The target is the vesicle-fusing ATPase of the nasuta subgroup, possibly a single domain of it.

Target sequence: MVSEMVHRMRVIKCPSDEQSLTNKAIVNSADFTEEVKYVDISPGPGQHYKFALEKISDLPRGHVGFSLVQRKWAILSINQEIHVRPYRFDASADIITLVSFETDFLQKKTITQEPYDSDEMAKEFIMQFSGMALTVGQTLVFHFKDKKLLGLDVKTLEAIDPRTVGDGKEAKTRNVRFGRILGNTVVQFEKAENSVLNLQGRFT

Starting binder sequence: MRKRLKHYGKRYEGRLYFFFINIDEDKGKVSIFVVDAETDDTFLVKLTFDGDEDIDIEKYFDDIILYFIENKPESIRLFSQ

In silico complex, binder last:
């Protein structure tokens, strides 16, 4: 029997830098059954944020770990109690075909003049993050090779328009507010306004 | 640009599949990324062509879908007419 029980959980920091780089909500594997892959968190009335889960054995039960970047986006405080609910995407509507990011260095003082190849970044992003939940306006951390960390702001998400699915004809896409990405998602990077990032490849 | 991406959806016996077709004309390669929308299972299928690189995917789409659903192959061979 699948439980959709609402959990009351306490916000803590990610236990390691490695887990902060996953861009997932970190939970104890005992707090959710195996089939729960996503959650909708609610810090307060009318507030909803979607995350993929990373399940580990050594996080305190009843706690959920978030990175600083995630806490800024979802307006979370350390030790805050929040509601966490298992979430299922509607596969007919929420599979992302394209994401575009506004891209900058994560930290203002941690920069480089080295070029960042957006085509290679797209391949690496998919390799690291296939299956992620994304929302327009969300910020992610991205470590590309051995270079300085990037902050990615989700600008645009497109998904297949389910009303256009039919008899072997090419389906159309539409803009969506949130969804999940897969191994075939097109990933585009744009340099953020006033960024000094040396971004090469497919600028729009 | 010799790379194209096409999106298809197909309901087969009540089950929805998405087919994401990446055509790389420069390398003569076509791949299909398939999602079973009910289970979230994903599959990568490589197409090989007998003949030339001017394949019309829509001509073969029903055959590709049926073969995939029955066999879940890693590759499918197509014959250009």
């Amino acid at each position: 029997m699948v439980s959709e029980m609402v959990h009351r959980m306490r916000v803590i920091k990610c236990p390691s830098d490695e887990q902060s780089l996953t861009n997932k909500a970190i939970v104890n594997s005992a707090d959710f059954t195996e089939e729960v892959k996503y959650v909708d968190i609610s810090p307060g009335p009318g507030q909803h944020y979607k995350f993929a889960l990373e399940k580990i054995s050594d996080l305190p039960r009843g706690h959920v770990g978030f990175s600083l970047v995630q806490r800024k986006w979802a307006i979370l405080s350390i030790n805050q109690e929040i509601h966490v609910r298992p979430y299922r995407f509607d596969a007919s509507a929420d599979i992302i075909t394209l994401v575009s990011f506004e891209t900058d260095f994560l930290q203002k003082k941690t920069i480089t003049q080295e070029p960042y190849d957006s085509d290679e970044m797209a391949k690496e992003f998919i390799m690291q993050f296939s299956g992620m939940a994304l929302t327009v306006g969300q910020t992610l951390v991205f470590h590309f090779k051995d270079k300085k960390l990037l902050g990615l702001d989700v600008k645009t998400l497109e998904a297949i328009d389910p009303r256009t699915v039919g008899d072997g004809k090419e389906a159309k896409t539409r803009n969506v507010r949130f969804g999940r990405i897969l191994g075939n998602t097109v990933v585009q990077f744009e340099k953020a306004e006033n960024s000094v990032l040396n971004l090469q490849g497919r600028f729009t | 640009m010799r790379k194209r991406l096409k999106h298809y959806g197909k309901r087969y016996e009540g089950r929805l599949y998405f087919f994401f077709i990446n055509i790389d004309e420069d390398k003569g390669k076509v791949s299909i990324f398939v999602v079973d929308a009910e289970t979230d299972d994903t599959f990568l299928v490589k197409l090989t062509f007998d003949g030339d690189e001017d394949i019309d995917i829509e001509k073969y789409f029903d055959d590709i879908i049926l073969y995939f659903i029955e066999n879940k192959p890693e590759s499918i061979r197509l014959f250009s007419q």

All structures and effects on binding described here are computed, so they are plausible estimates and not measurements.

The first round makes the changes F33L/I69V. Phe33, on the binder's third strand, rests against the target loop of Leu182, Gly183 and Asn184, while Ile69, in the binder's helix, has no lasting target contact. By the model, the pair is more likely to bind, and it becomes the working design. Leu33 keeps Leu182 and Asn184 but lets go of Gly183. Binder Ser31 and the backbone of Phe20 now hydrogen-bond to Asn184, while some packing by Leu16, Phe18 and Phe20 is lost. The smaller leucine may let the loop settle closer, though neither change can be credited alone.

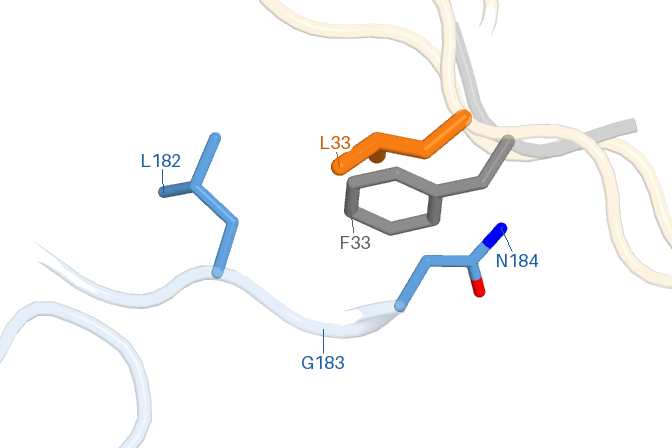
F33L beside target Leu182, Gly183 and Asn184, with the old side chain gray, the new one orange and target residues blue. In every panel, a dashed line is a polar contact in that particular model; a bond that most other predictions lack is treated as absent in the text.

Next comes F20W, on the second strand, where the phenylalanine lies against target Ile95, Thr97 and Ile160. The calculation strongly disfavors it, and the model can no longer place the binder with confidence. The larger indole probably does not fit this mostly nonpolar patch.

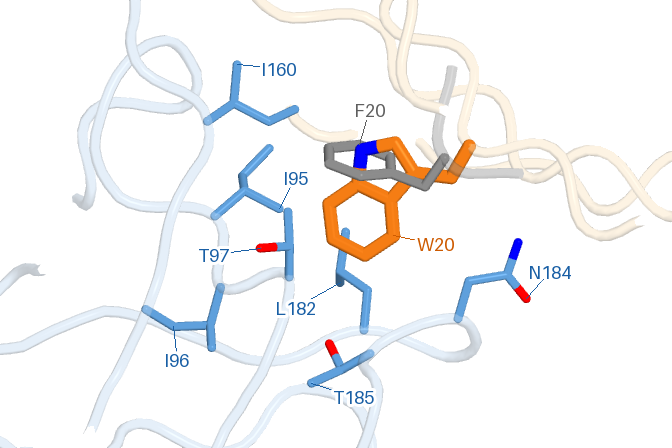
F20W among target residues including Ile95, Thr97, Ile160 and Asn184.

L16N replaces a leucine on the same strand that only grazes target Val165. The variant is far inferior by the score and has no dependable bound arrangement. So light a contact hardly explains this; a polar residue ill suited to strands may unsettle the binder's own sheet.

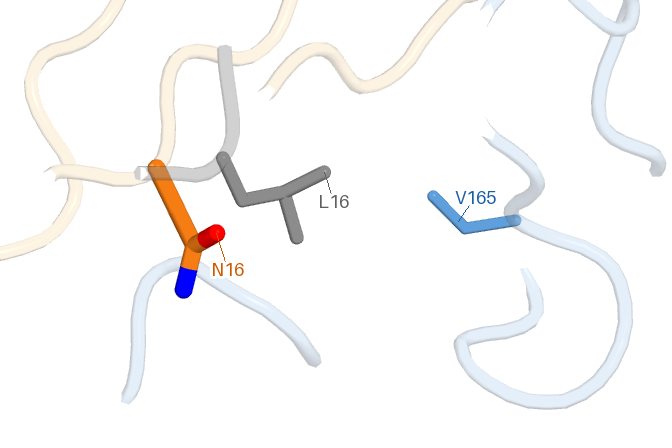
L16N near target Val165.

E38K reverses the charge of a binder loop residue that stays clear of the target. The calculation is indifferent, and Glu38 is retained. The lysine finds no partner either, and a new hydrogen bond from the backbone of binder Arg11 to target Asp167 brings no evident benefit.

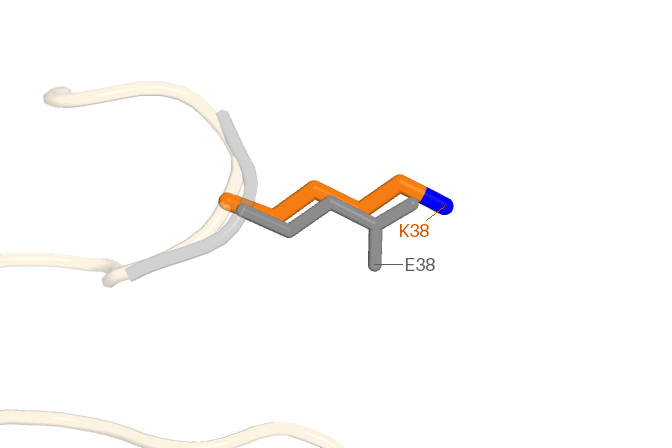
E38K, with no target residue close enough to be drawn.

In the same loop, A37V enlarges an alanine that just reaches target Ala91. The model judges this design much more likely to bind, and it becomes the working design. Val37 packs against both Ala91 and Ser92, suggesting that its branched side chain fills space a methyl group left empty. The bond from Arg11 to Asp167 appears again, but since it accompanied E38K without effect, the packing is the likelier cause.

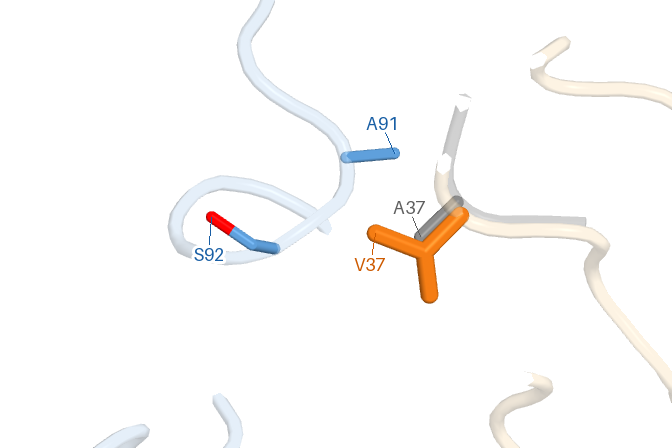
A37V beside target Ala91 and Ser92.

The following round combines R2Q/H7Y. Binder Arg2 brushes target Arg202, and His7, on the first strand, lies against target Thr97, Ile160 and Thr173 while pairing its backbone with that of Ala171. The combination is disfavored by the calculation. Gln2 loses touch with the target, whereas Tyr7 keeps all the histidine's partners. The contacts offer no clear explanation, and either change could be responsible.

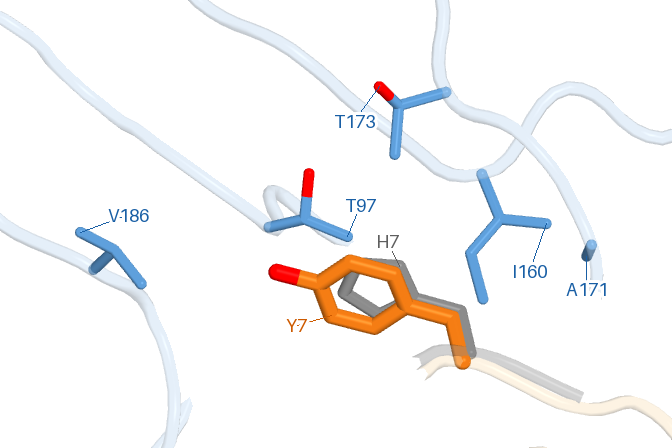
H7Y with target Thr97, Ile160, Ala171 and Thr173.

K10F/D40E alters two charged binder residues: Lys10 on the first strand forms a salt bridge with target Asp167, and Asp40 on the fourth forms one with target Arg180. By the score, the result is inferior. Phe10 only skims Asp167 and Gly168, while Glu40 preserves its bridge and also meets Ala91. Losing the lysine's charge pairing is a plausible cause, but the longer acid may share the cost.

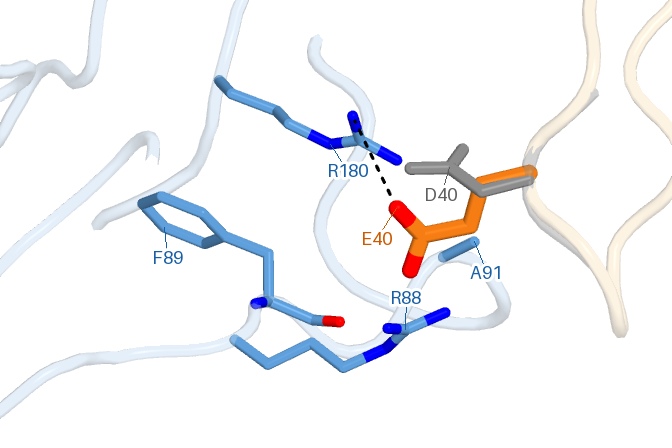
D40E near target Arg88, Phe89, Ala91 and Arg180.

H7F returns to the histidine that lies on target Thr97, Ile160 and Thr173, this time as a single change. The model finds the variant less likely to bind. Like tyrosine, phenylalanine keeps the same neighbors and the backbone pairing with Ala171. A site flanked by threonines may prefer a smaller, polar ring, which would fit both rounds.

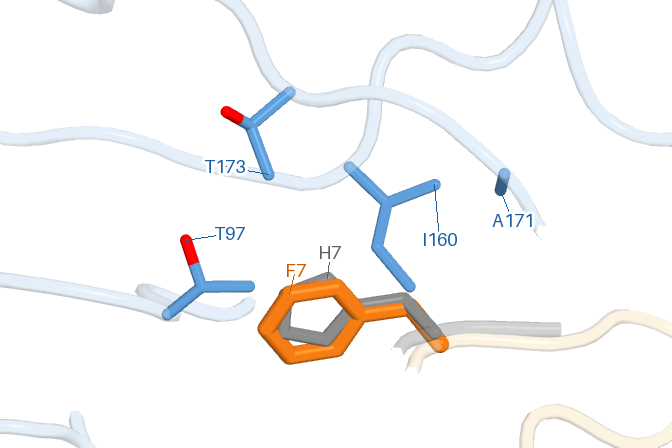
H7F with target Thr97, Ile160, Ala171 and Thr173.

L16Y puts an aromatic ring in place of the leucine at the edge of target Val165. This change is heavily disfavored by the calculation, even though Tyr16 makes fuller contact with Val165. Since asparagine also fared very poorly, the position seems to need leucine's size and nonpolar character, perhaps for the binder's own packing.

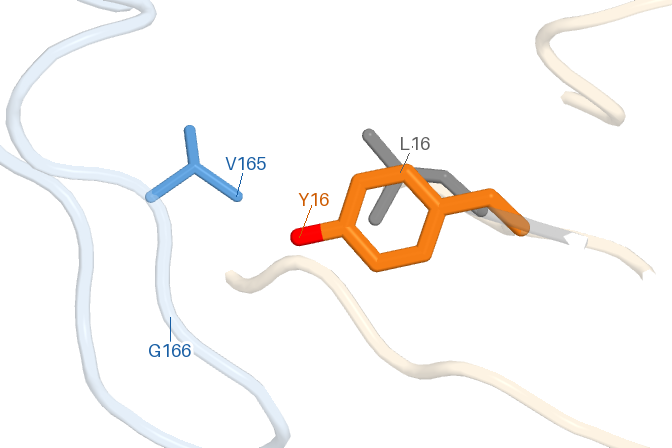
L16Y beside target Val165 and Gly166.

D40I makes a hydrophobic residue of the aspartate paired with target Arg180. It proves inferior by the score. Ile40 lies against Ala91 and Arg180 but cannot form the salt bridge, and binder Val35 shifts from target Ile95 to Leu182. The added nonpolar contact apparently does not repay the loss of charge pairing.

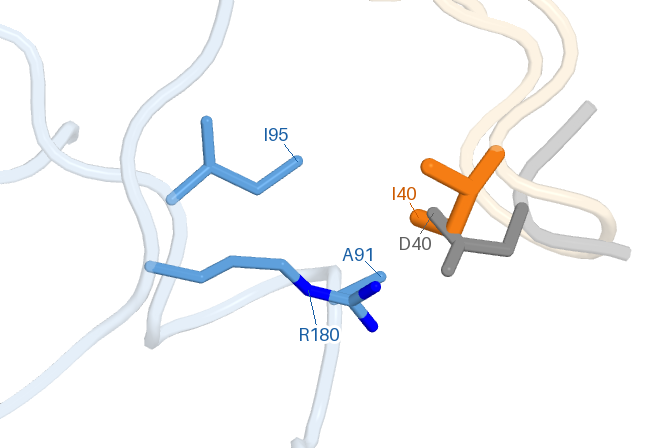
D40I with target Ala91, Ile95 and Arg180.

N22S shortens a second-strand asparagine that rests on target Asn184 and hydrogen-bonds to its backbone. By the model, binding becomes less likely. Ser22 retains only a faint contact and no hydrogen bond, presumably because its hydroxyl cannot reach as far as the amide.

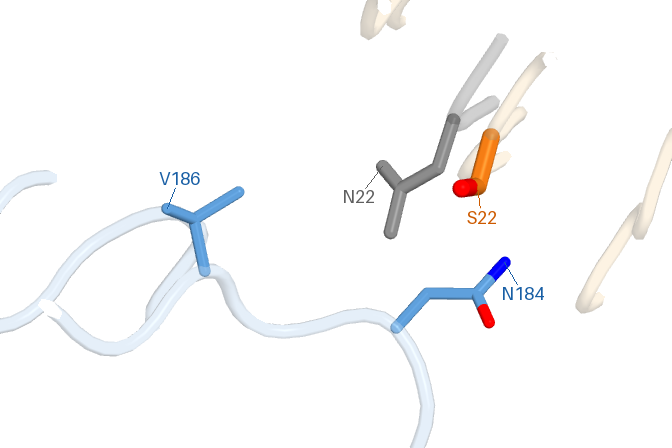
N22S near target Asn184 and Val186.

F20V reduces the side chain covering target Ile95, Thr97 and Ile160. The design is far inferior by the score, and the prediction settles on no reliable complex. Valine probably leaves the patch underfilled. Together with the tryptophan result, this suggests a site closely matched to a phenyl ring.

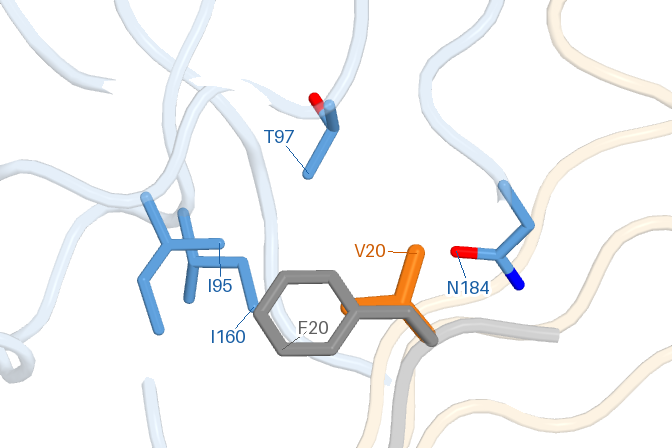
F20V with target Ile95, Thr97, Ile160 and Asn184.

On the first strand, L5S replaces a leucine that leans on target Val186. The calculation favors the change, which is carried into the working design. Ser5 makes only glancing contact with Glu170 and Val186, so added packing cannot explain the gain. A small polar residue may let this strand lie more comfortably against the target.

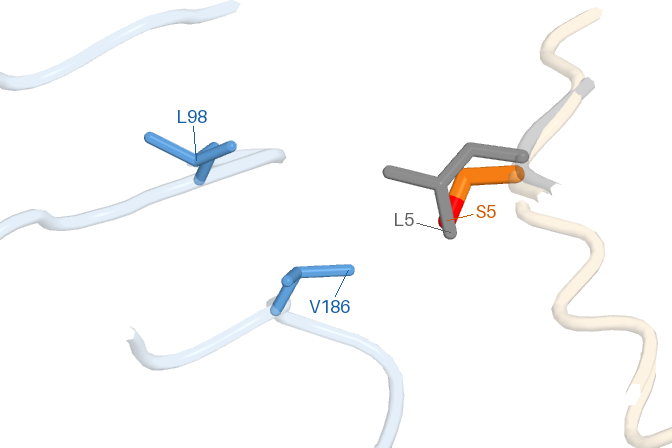
L5S near target Leu98 and Val186.

K27E reverses a positive charge in a binder loop close to the like-charged target Lys123. The predicted likelihood of binding is essentially unchanged, and Lys27 stays. Glu27 comes just within reach of Lys123 without forming a salt bridge, and binder Tyr8 loses contact with target Gly168. The repulsion was probably weak to begin with.

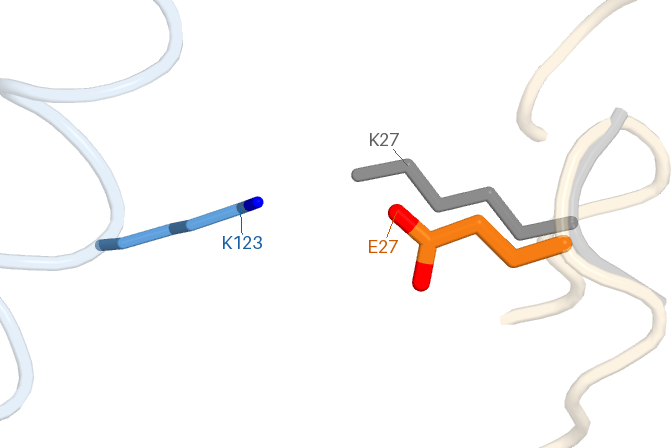
K27E near target Lys123.

I21V trims a second-strand residue that has only marginal contact with target Asn184. The two designs are about level by the score, so Ile21 is kept. Valine touches Asn184 just as lightly, and Tyr8 again parts from Gly168. The missing methyl group seems to matter little.

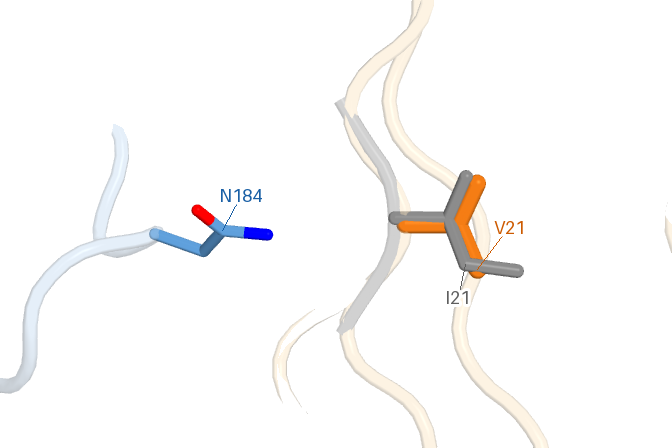
I21V near target Asn184.

V37I extends the valine seated on target Ala91 and Ser92. The calculation has no real preference, and the working design keeps valine. Ile37 has the same partners, while binder His7 picks up contact with target Thr173. Valine appears to fill the useful space already, though there is room for a little more.

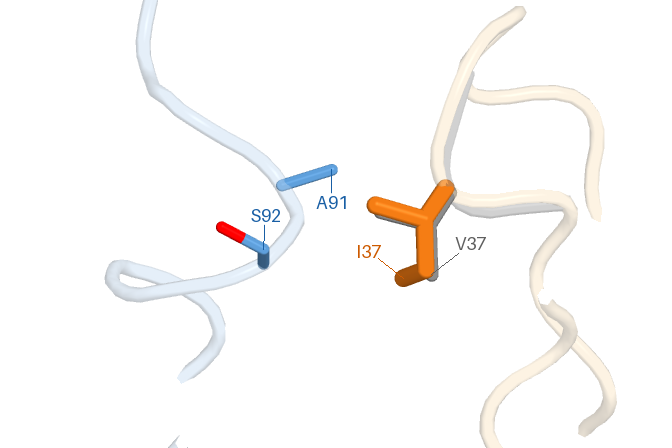
V37I beside target Ala91 and Ser92.

E58K reverses the charge of a residue in the binder's helix that lightly touches target Gly168. By the model, the variant is about as likely to bind as before, and it is not adopted. Lys58 remains equally peripheral, and Tyr8 slips off Gly168 once more. With no charged partner in contact, either sign seems acceptable.

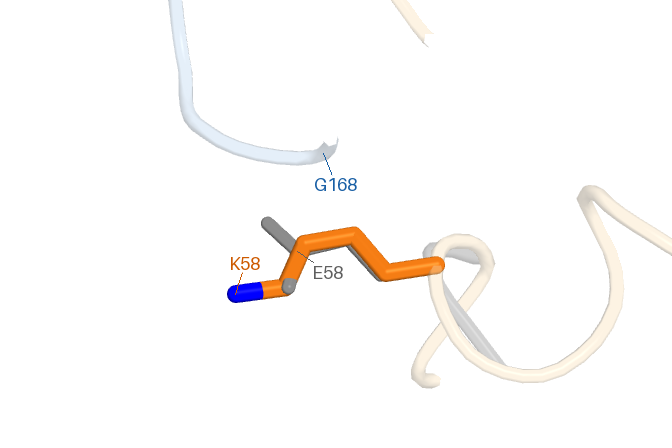
E58K near target Gly168.

The best design overall carries L5S/F33L/A37V/I69V. It is far superior to the starting design by the score, and its interface is predicted with confidence.

Final binder sequence: MRKRSKHYGKRYEGRLYFFFINIDEDKGKVSILVVDVETDDTFLVKLTFDGDEDIDIEKYFDDIILYFVENKPESIRLFSQ

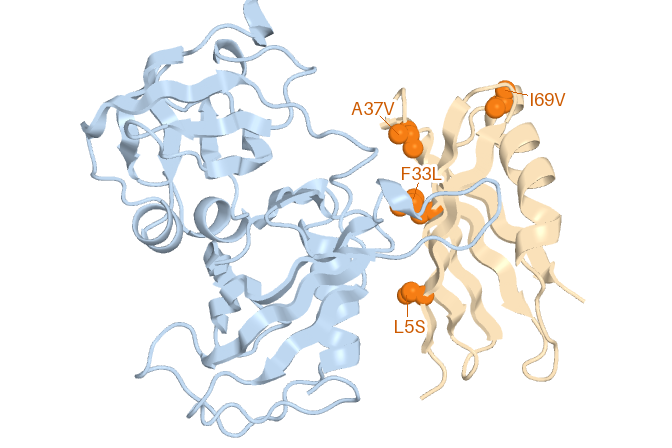
The whole final complex, with the target pale blue, the binder pale orange and the side chains that differ from the start as orange spheres.

For this target, the predictions favor a binder whose strands cover the patch of Ile95, Thr97 and Ile160 with closely fitted side chains. That means phenylalanine at binder position 20 and histidine at 7, with Phe18 and Val35 alongside. The first strand also pairs its backbone with target Gly168 and Ala171. A branched nonpolar residue at 37, valine or isoleucine, suits target Ala91 and Ser92 and gives the largest predicted gain.

Around this core, the calculation favors Asn22 reaching the backbone of target Asn184, an aspartate at 40 facing target Arg180, leucine at 16 and serine at 5. Leu33 against target Leu182 and Lys10 near target Asp167 also look worth keeping, although each was tested only alongside another change.

The predictions argue against a much larger or smaller residue at 20, asparagine or tyrosine at 16, a six-membered ring at 7, a shortened side chain at 22 and a hydrophobe in place of the acid at 40. Reversing the peripheral charges at 27, 38 or 58 makes little difference to predicted binding.